The surface this minibinder covers on acyl-CoA thioesterase I, from Gammaproteobacteria, runs from one face of a helix, across a few strands, to a loop near the end of the chain. Tryptophans, leucines and prolines make much of it oily, with charged and polar groups scattered among them.

The target sequence: MRIAAADTLLILGDSLSAGYQLPIQQAWATQLSERWKNTPGAPQIINASISGDTAAQGLDRLPELLKNHQPHWVLIEMGANDGLRGFPPADIERDLSQIITLVKQAKAQPLLMQIRITPNYGRRYTESFAAIYPKLAEQYQVPLLPFFYGKGGYKTRVDAA

The starting binder, 91 residues long: MKKFEKYVKEGNFSPEVRKILEELAEVLVELDEEEEKDEKKMDKAVELLSKLFKLDKKAFALGLTAFYFVMNGPDEEDEAAFDKKLDRIMR

A model of the two together, with the target as the first chain:
């Protein structure tokens, strides 16, 4: 084997990052993962996502994932379930901040995925929720992957545990 | 996709990263127009993303965003949202 197996992209996420995009996110990660297995020098993807997880639950799992996989990159796709359940934005931000901190402490490079919840949840809450992600990305100097839906909203029905 | 190409040209990337982004942009534009994605072009796009992954975090984020949109097949409303997402990355 020509390539050392050191480069890993860990996906810490859920299957409900923006309801109407859920099958699409699984498809893109699957397409990336399957093809990267056949690409010399490509990173290995470990998809550690759990349907229904909150940011706090992802945080709880993260130390063992970092220890066991020692990833080069961690894609953080969390917060959708927190927003759907109406958690205080400050609590969500704290949990995501701790996730980013642990990733950096493990010498991995975090990637933060922007999450938005549907506008049906009231403008003030929705804006406060969405603002978490660019704030953390700037604070920690972390690349922010932009928001991936556009057609009028989020539906929560698709997350069947 | 036109805004992605613009950011590739105008972005402050190293010559190596810029070359990879330009090649990725060409492949993704072709894939975006195909109803059934050509397997060789898909393999090429994913290979280019793996190079960006190791070289430049912003370039990887930009390229991954474009790949995601090609895979999802955005309509006009999705394209406007895609452009705003690219603007945020390049800020």

Binder helix 3 lies against the target's R35 and W36, helix 4 reaches from the target's W73 past W28 to F148, and helix 5 meets the loop around the target's P146. All structures and binding changes here are computed predictions, not laboratory observations. Each trial mutates the working design, meaning the best binder so far, and is compared with it.

What happens with F to L at position 53 and F to D at position 60? The pair is predicted to diminish binding. In the starting binder, F53 on helix 3 nestles among the target's L9, P43, H72 and W73, while F60 on helix 4 meets W36 and L111. The variant cannot be placed reliably, though shrinking one oily side chain and charging another plausibly disrupts this patch.

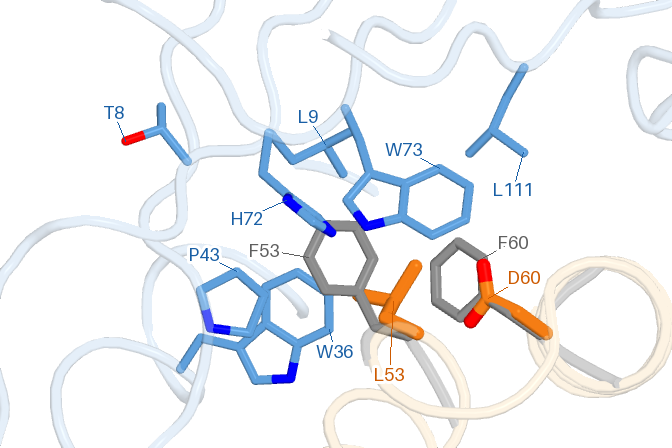
F to L at position 53 and F to D at position 60, overlaid on the earlier pose, with old side chains gray, new ones orange and target residues, including W36 and W73, blue. The close-ups each come from a single predicted structure, whose polar contacts are dashed; some don't hold up in repeat predictions, and the text doesn't count them.

How about V to F at position 46 with T to Y at position 65? Together they are predicted to be deleterious. The binder's V46 fits against target L32, R35 and W36, and its T65 against P146 and F148. No dependable arrangement emerges for the variant, so crowding by the larger rings is only a guess.

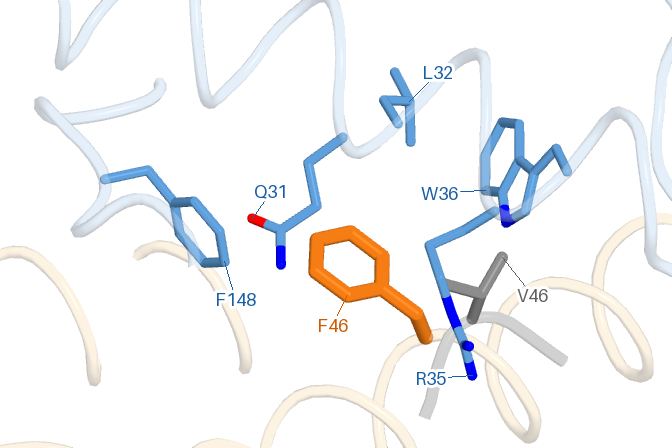
V to F at position 46, with target residues including L32, R35 and W36.

What comes of L to K at position 49 and F to M at position 53? Predicted binding falls. The binder's L49 only grazes target L32 and W36, but lysine would bring a charge near them, while methionine gives up the ring that lies against target W73. Either could be costly, and the new contacts are uncertain.

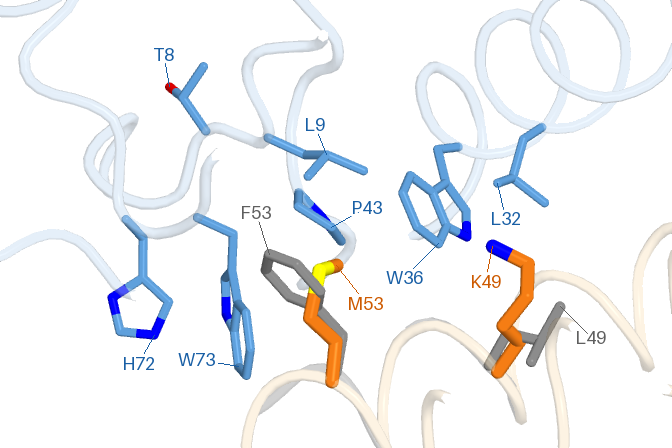
L to K at position 49 and F to M at position 53, overlaid on the earlier pose near target L32, W36 and W73.

How does L to Y at position 64 fare alone? This mutation is predicted to diminish binding. From helix 4, the leucine touches the target's W28 and L145. The tyrosine variant has no trustworthy placement, but a rigid ring with a polar tip may be a poor match for these nonpolar neighbors.

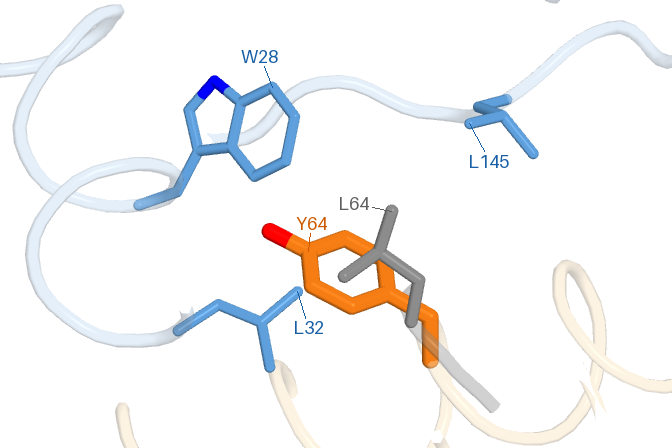
L to Y at position 64, beside target W28, L32 and L145.

What about F to Y at position 60 with N to E at position 72? The combination is predicted to be deleterious. It adds a hydroxyl where the binder meets target W36 and L111, and a charge where it meets I24. Both groups are costly to shield from water, a possible explanation that the uncertain structure cannot confirm.

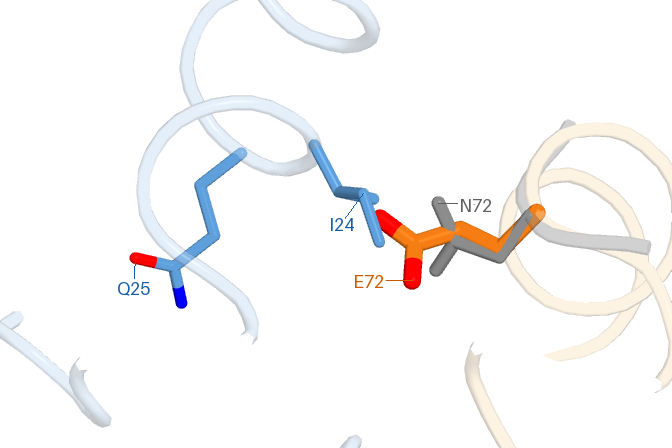
N to E at position 72, overlaid on the earlier pose near target I24 and Q25.

What does L to A at position 64 do? Binding is predicted to weaken, so the start remains the working design. The variant's position on the target is unclear, but alanine probably falls short of target W28 and L145. With tyrosine also losing here, the site seems to prefer a medium-sized aliphatic side chain.

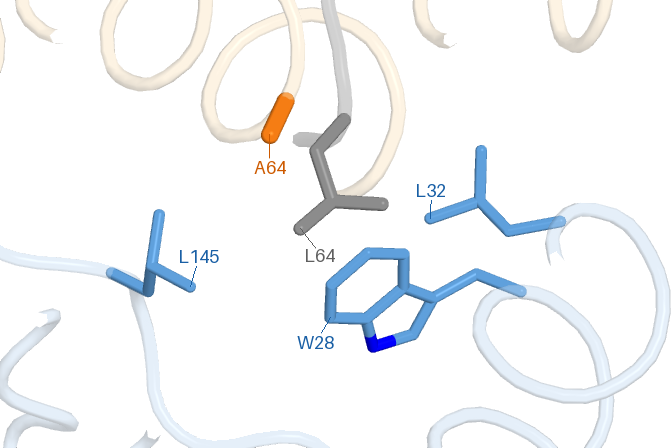
L to A at position 64, beside target W28, L32 and L145.

How does K to N at position 57 play out? It is predicted to boost binding greatly, and joins the working design. The lysine on helix 4 rests against the target's W73, Q109 and P143. Asparagine still touches W73 and Q109 and adds hydrogen bonds to H72 and Q109. Its short amide can both donate and accept hydrogen bonds, which likely suits this polar spot beside the tryptophan.

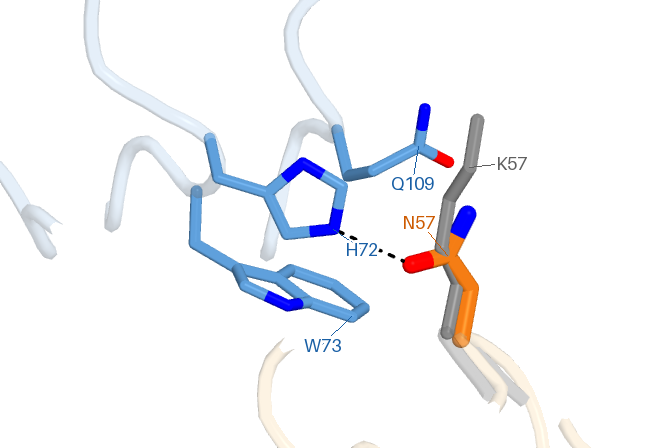
K to N at position 57, with the old binder overlaid on the new pose near target H72, W73 and Q109.

What follows from S to I at position 50 and F to V at position 67? This trial is predicted to be neutral, and neither mutation is kept. Isoleucine adds the target's T39 and P43 to serine's contacts with W36 and A42, while valine keeps target W28 but loses L32. The gain and loss may offset each other.

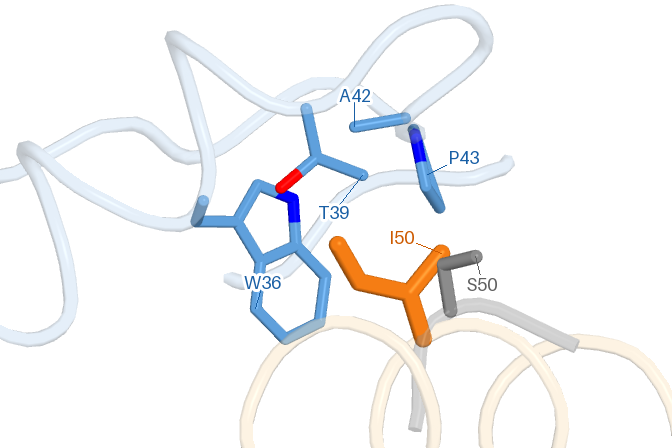
S to I at position 50, among target W36, T39, A42 and P43.

And E to Q at position 39 with N to H at position 57? Predicted binding drops sharply. Glutamine reduces a salt bridge with the target's R35 to a hydrogen bond. Histidine bonds to target W73 and Q109 but loses H72, and the binder shifts. The missing charge, the bulkier ring or both could be responsible.

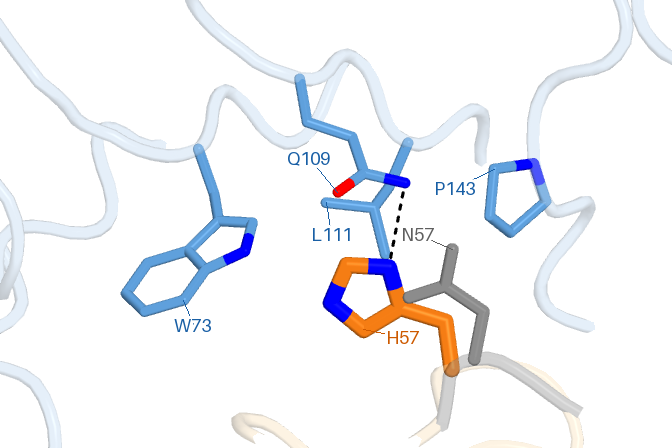
N to H at position 57, with the old binder overlaid on the new pose near target W73, Q109, L111 and P143.

What is the effect of D to L at position 43? Modelled binding is essentially unchanged, so aspartate stays. Its salt bridge from helix 3 to the target's R35 gives way to leucine lying against the same arginine. Arginine's long hydrocarbon stem can accept nonpolar company, which may make up for the lost charge pair.

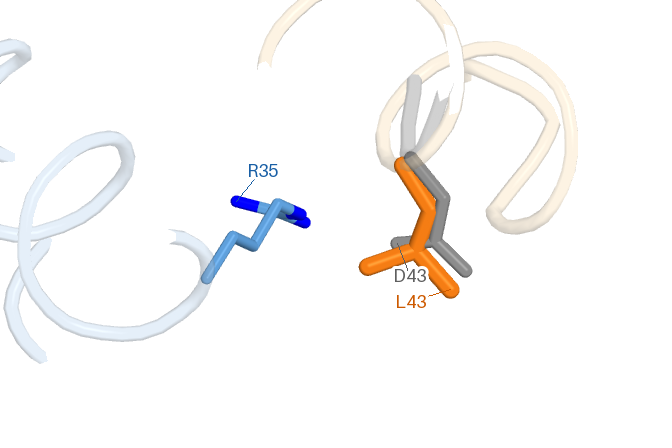
D to L at position 43, next to target R35.

How do S to A at position 50 and F to Y at position 69 fare? They are predicted to be beneficial, and both enter the working design. Alanine keeps serine's contacts with target W36 and A42, whereas tyrosine loses steady contact with F148. Elsewhere, the binder's K54 gains a hydrogen bond to the target's G41 backbone. A methyl may suit the oily surroundings of position 50, but the trial cannot separate the mutations.

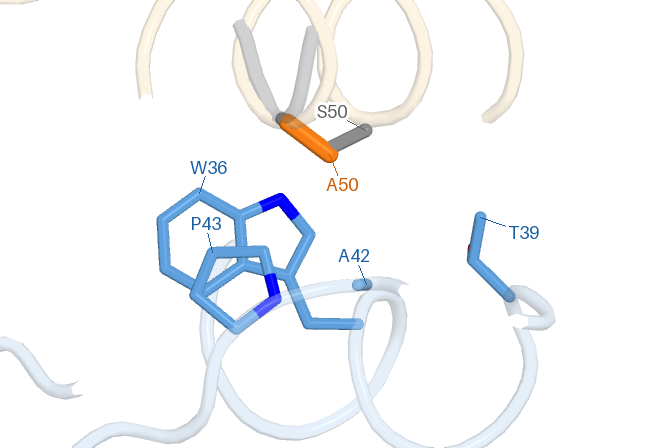
S to A at position 50, among target W36, T39, A42 and P43.

What if Y to F at position 68 accompanies R to D at position 88? The pair is predicted to diminish binding. Phenylalanine still sits among target W28, M113, L145 and P146, but lacks the hydroxyl that bonds to the P146 backbone. On helix 5, aspartate loses arginine's contact with target A137 and salt bridge to E138. The binder shifts, and either lost polar link could matter.

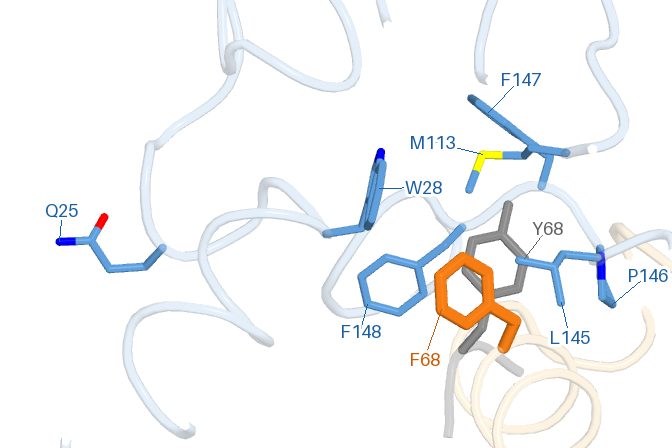
Y to F at position 68, with target residues including W28, M113, L145 and P146.

Where do N to S at position 72 and K to S at position 85 lead? They are predicted to be strongly beneficial, and both are carried forward. Position 72 touches target I24 and F148 as before. At position 85, lysine leans on target L144 and P146, while serine hydrogen-bonds to the L144 backbone and retains P146. The binder's D78 also gains a bond to the target's G150 backbone, suggesting that helix 5 settles more snugly against the loop.

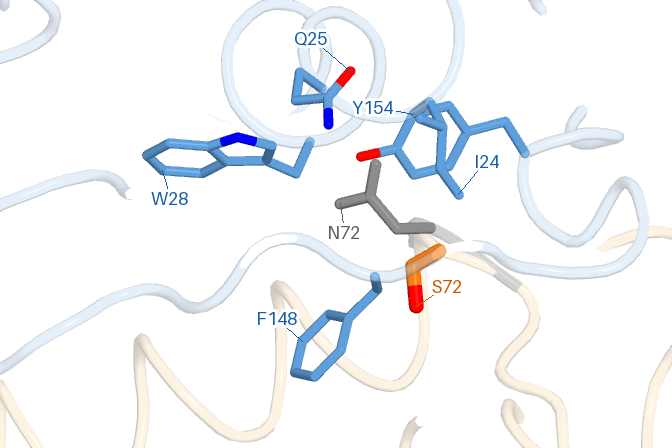
N to S at position 72, with target residues including I24 and F148.

What does the reversal, S to N at position 72, reveal? It is predicted to be neutral, and the working design keeps serine. Asparagine touches target F148 but no longer I24. Since undoing this mutation makes little difference, the previous gain appears to come mainly from serine at position 85.

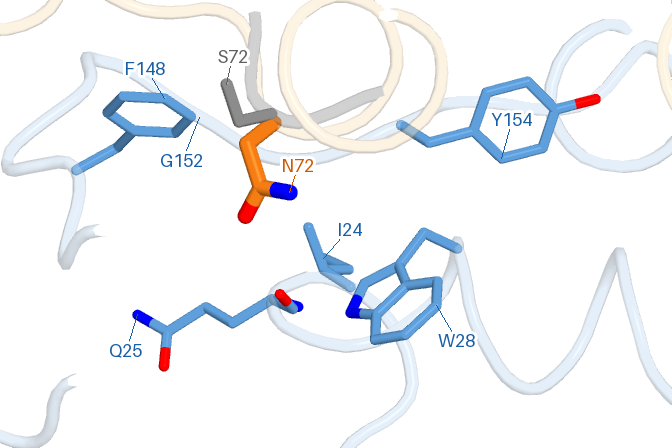
S to N at position 72, with target residues including I24, F148 and Y154.

How about M to I at position 42 with N to D at position 57? Predicted binding holds about level, and neither is adopted. Isoleucine takes over methionine's contacts with target Q31 and R35. Aspartate preserves the hydrogen bond to target H72 and the contacts with W73 and Q109, so a short polar shape may matter more here than the amide itself.

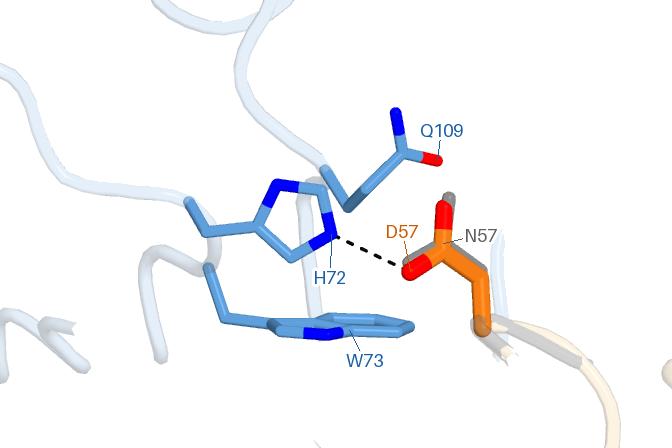
N to D at position 57, beside target H72, W73 and Q109.

What results from A to G at position 50 and D to G at position 75? The pair is predicted to have little effect and is set aside. Glycine 50 only brushes target W36 and P43, where alanine rests on W36 and A42. In the binder's loop, glycine 75 gives up most of the contact with target K151. Neither side chain looks essential.

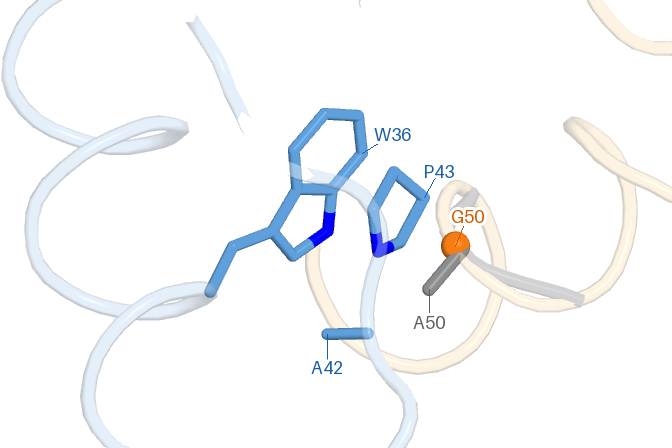
A to G at position 50, near target W36, A42 and P43.

What about A to V at position 50 with S to I at position 85? These mutations are predicted to diminish binding severely. Valine adds contacts with target T39 and P43, while isoleucine touches L144 and P146 but forfeits serine's hydrogen bond. Position 85 is the likelier cause, since position 50 accommodates isoleucine in an earlier pairing, though neither mutation is tested alone.

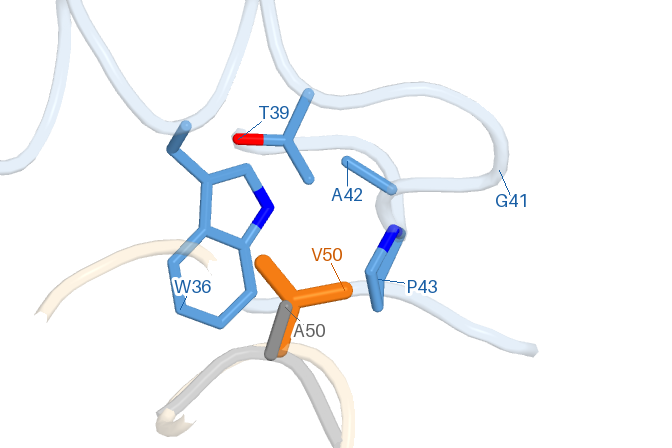
A to V at position 50, with target residues including W36, T39 and P43.

How do A to L at position 61 and D to P at position 78 turn out? They are predicted to be highly deleterious. Leucine keeps alanine's contact with target P143 and adds W73. Proline loses aspartate's hydrogen bonds to the target backbone at Y149 and G150, and scarcely reaches F148. A looser hold on that loop is a plausible cause, although crowding by leucine may contribute.

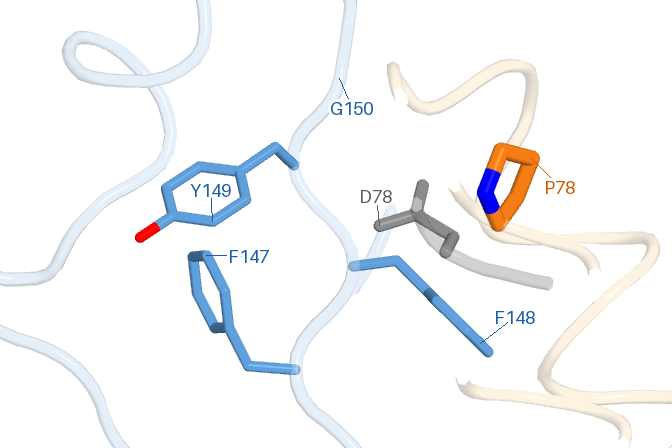
D to P at position 78, beside target F147, F148, Y149 and G150.

The best design overall carries S to A at position 50, K to N at position 57, F to Y at position 69, N to S at position 72 and K to S at position 85. It is predicted to bind far better than the start, with a confidently modelled interface.

Its sequence: MKKFEKYVKEGNFSPEVRKILEELAEVLVELDEEEEKDEKKMDKAVELLAKLFKLDNKAFALGLTAFYYVMSGPDEEDEAAFDKSLDRIMR

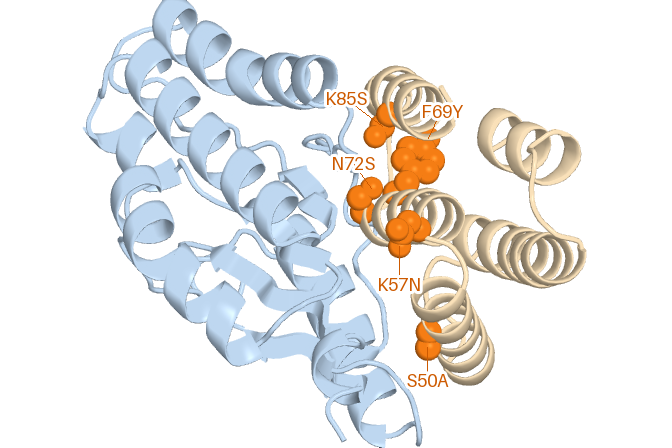
The whole final complex, with the target pale blue, the binder pale orange and side chains that differ from the start as orange spheres.

For this target, the predictions favor an oily center flanked by well-placed polar groups. In the center, the binder offers aromatic rings at positions 53 and 60 to target W36 and W73, valine at 46 to L32 and W36, and leucine at 64 to W28. Its tyrosine at 68 combines packing with a bond to the target's P146 backbone, while its E39 and R88 pair with target R35 and E138. Apart from position 64, these preferences rest on paired mutations.

The clearest predicted gains come from short polar side chains: asparagine at 57 facing target H72, with aspartate a likely substitute, and serine at 85 facing the target's L144 backbone. Aspartate at 78 also appears worth keeping for its hold on the target's loop, whereas binder positions 42, 43, 72 and 75 look more forgiving. The predictions argue against new polarity in the oily center, a much larger or smaller residue at 64, and bulky side chains at 57 and 85.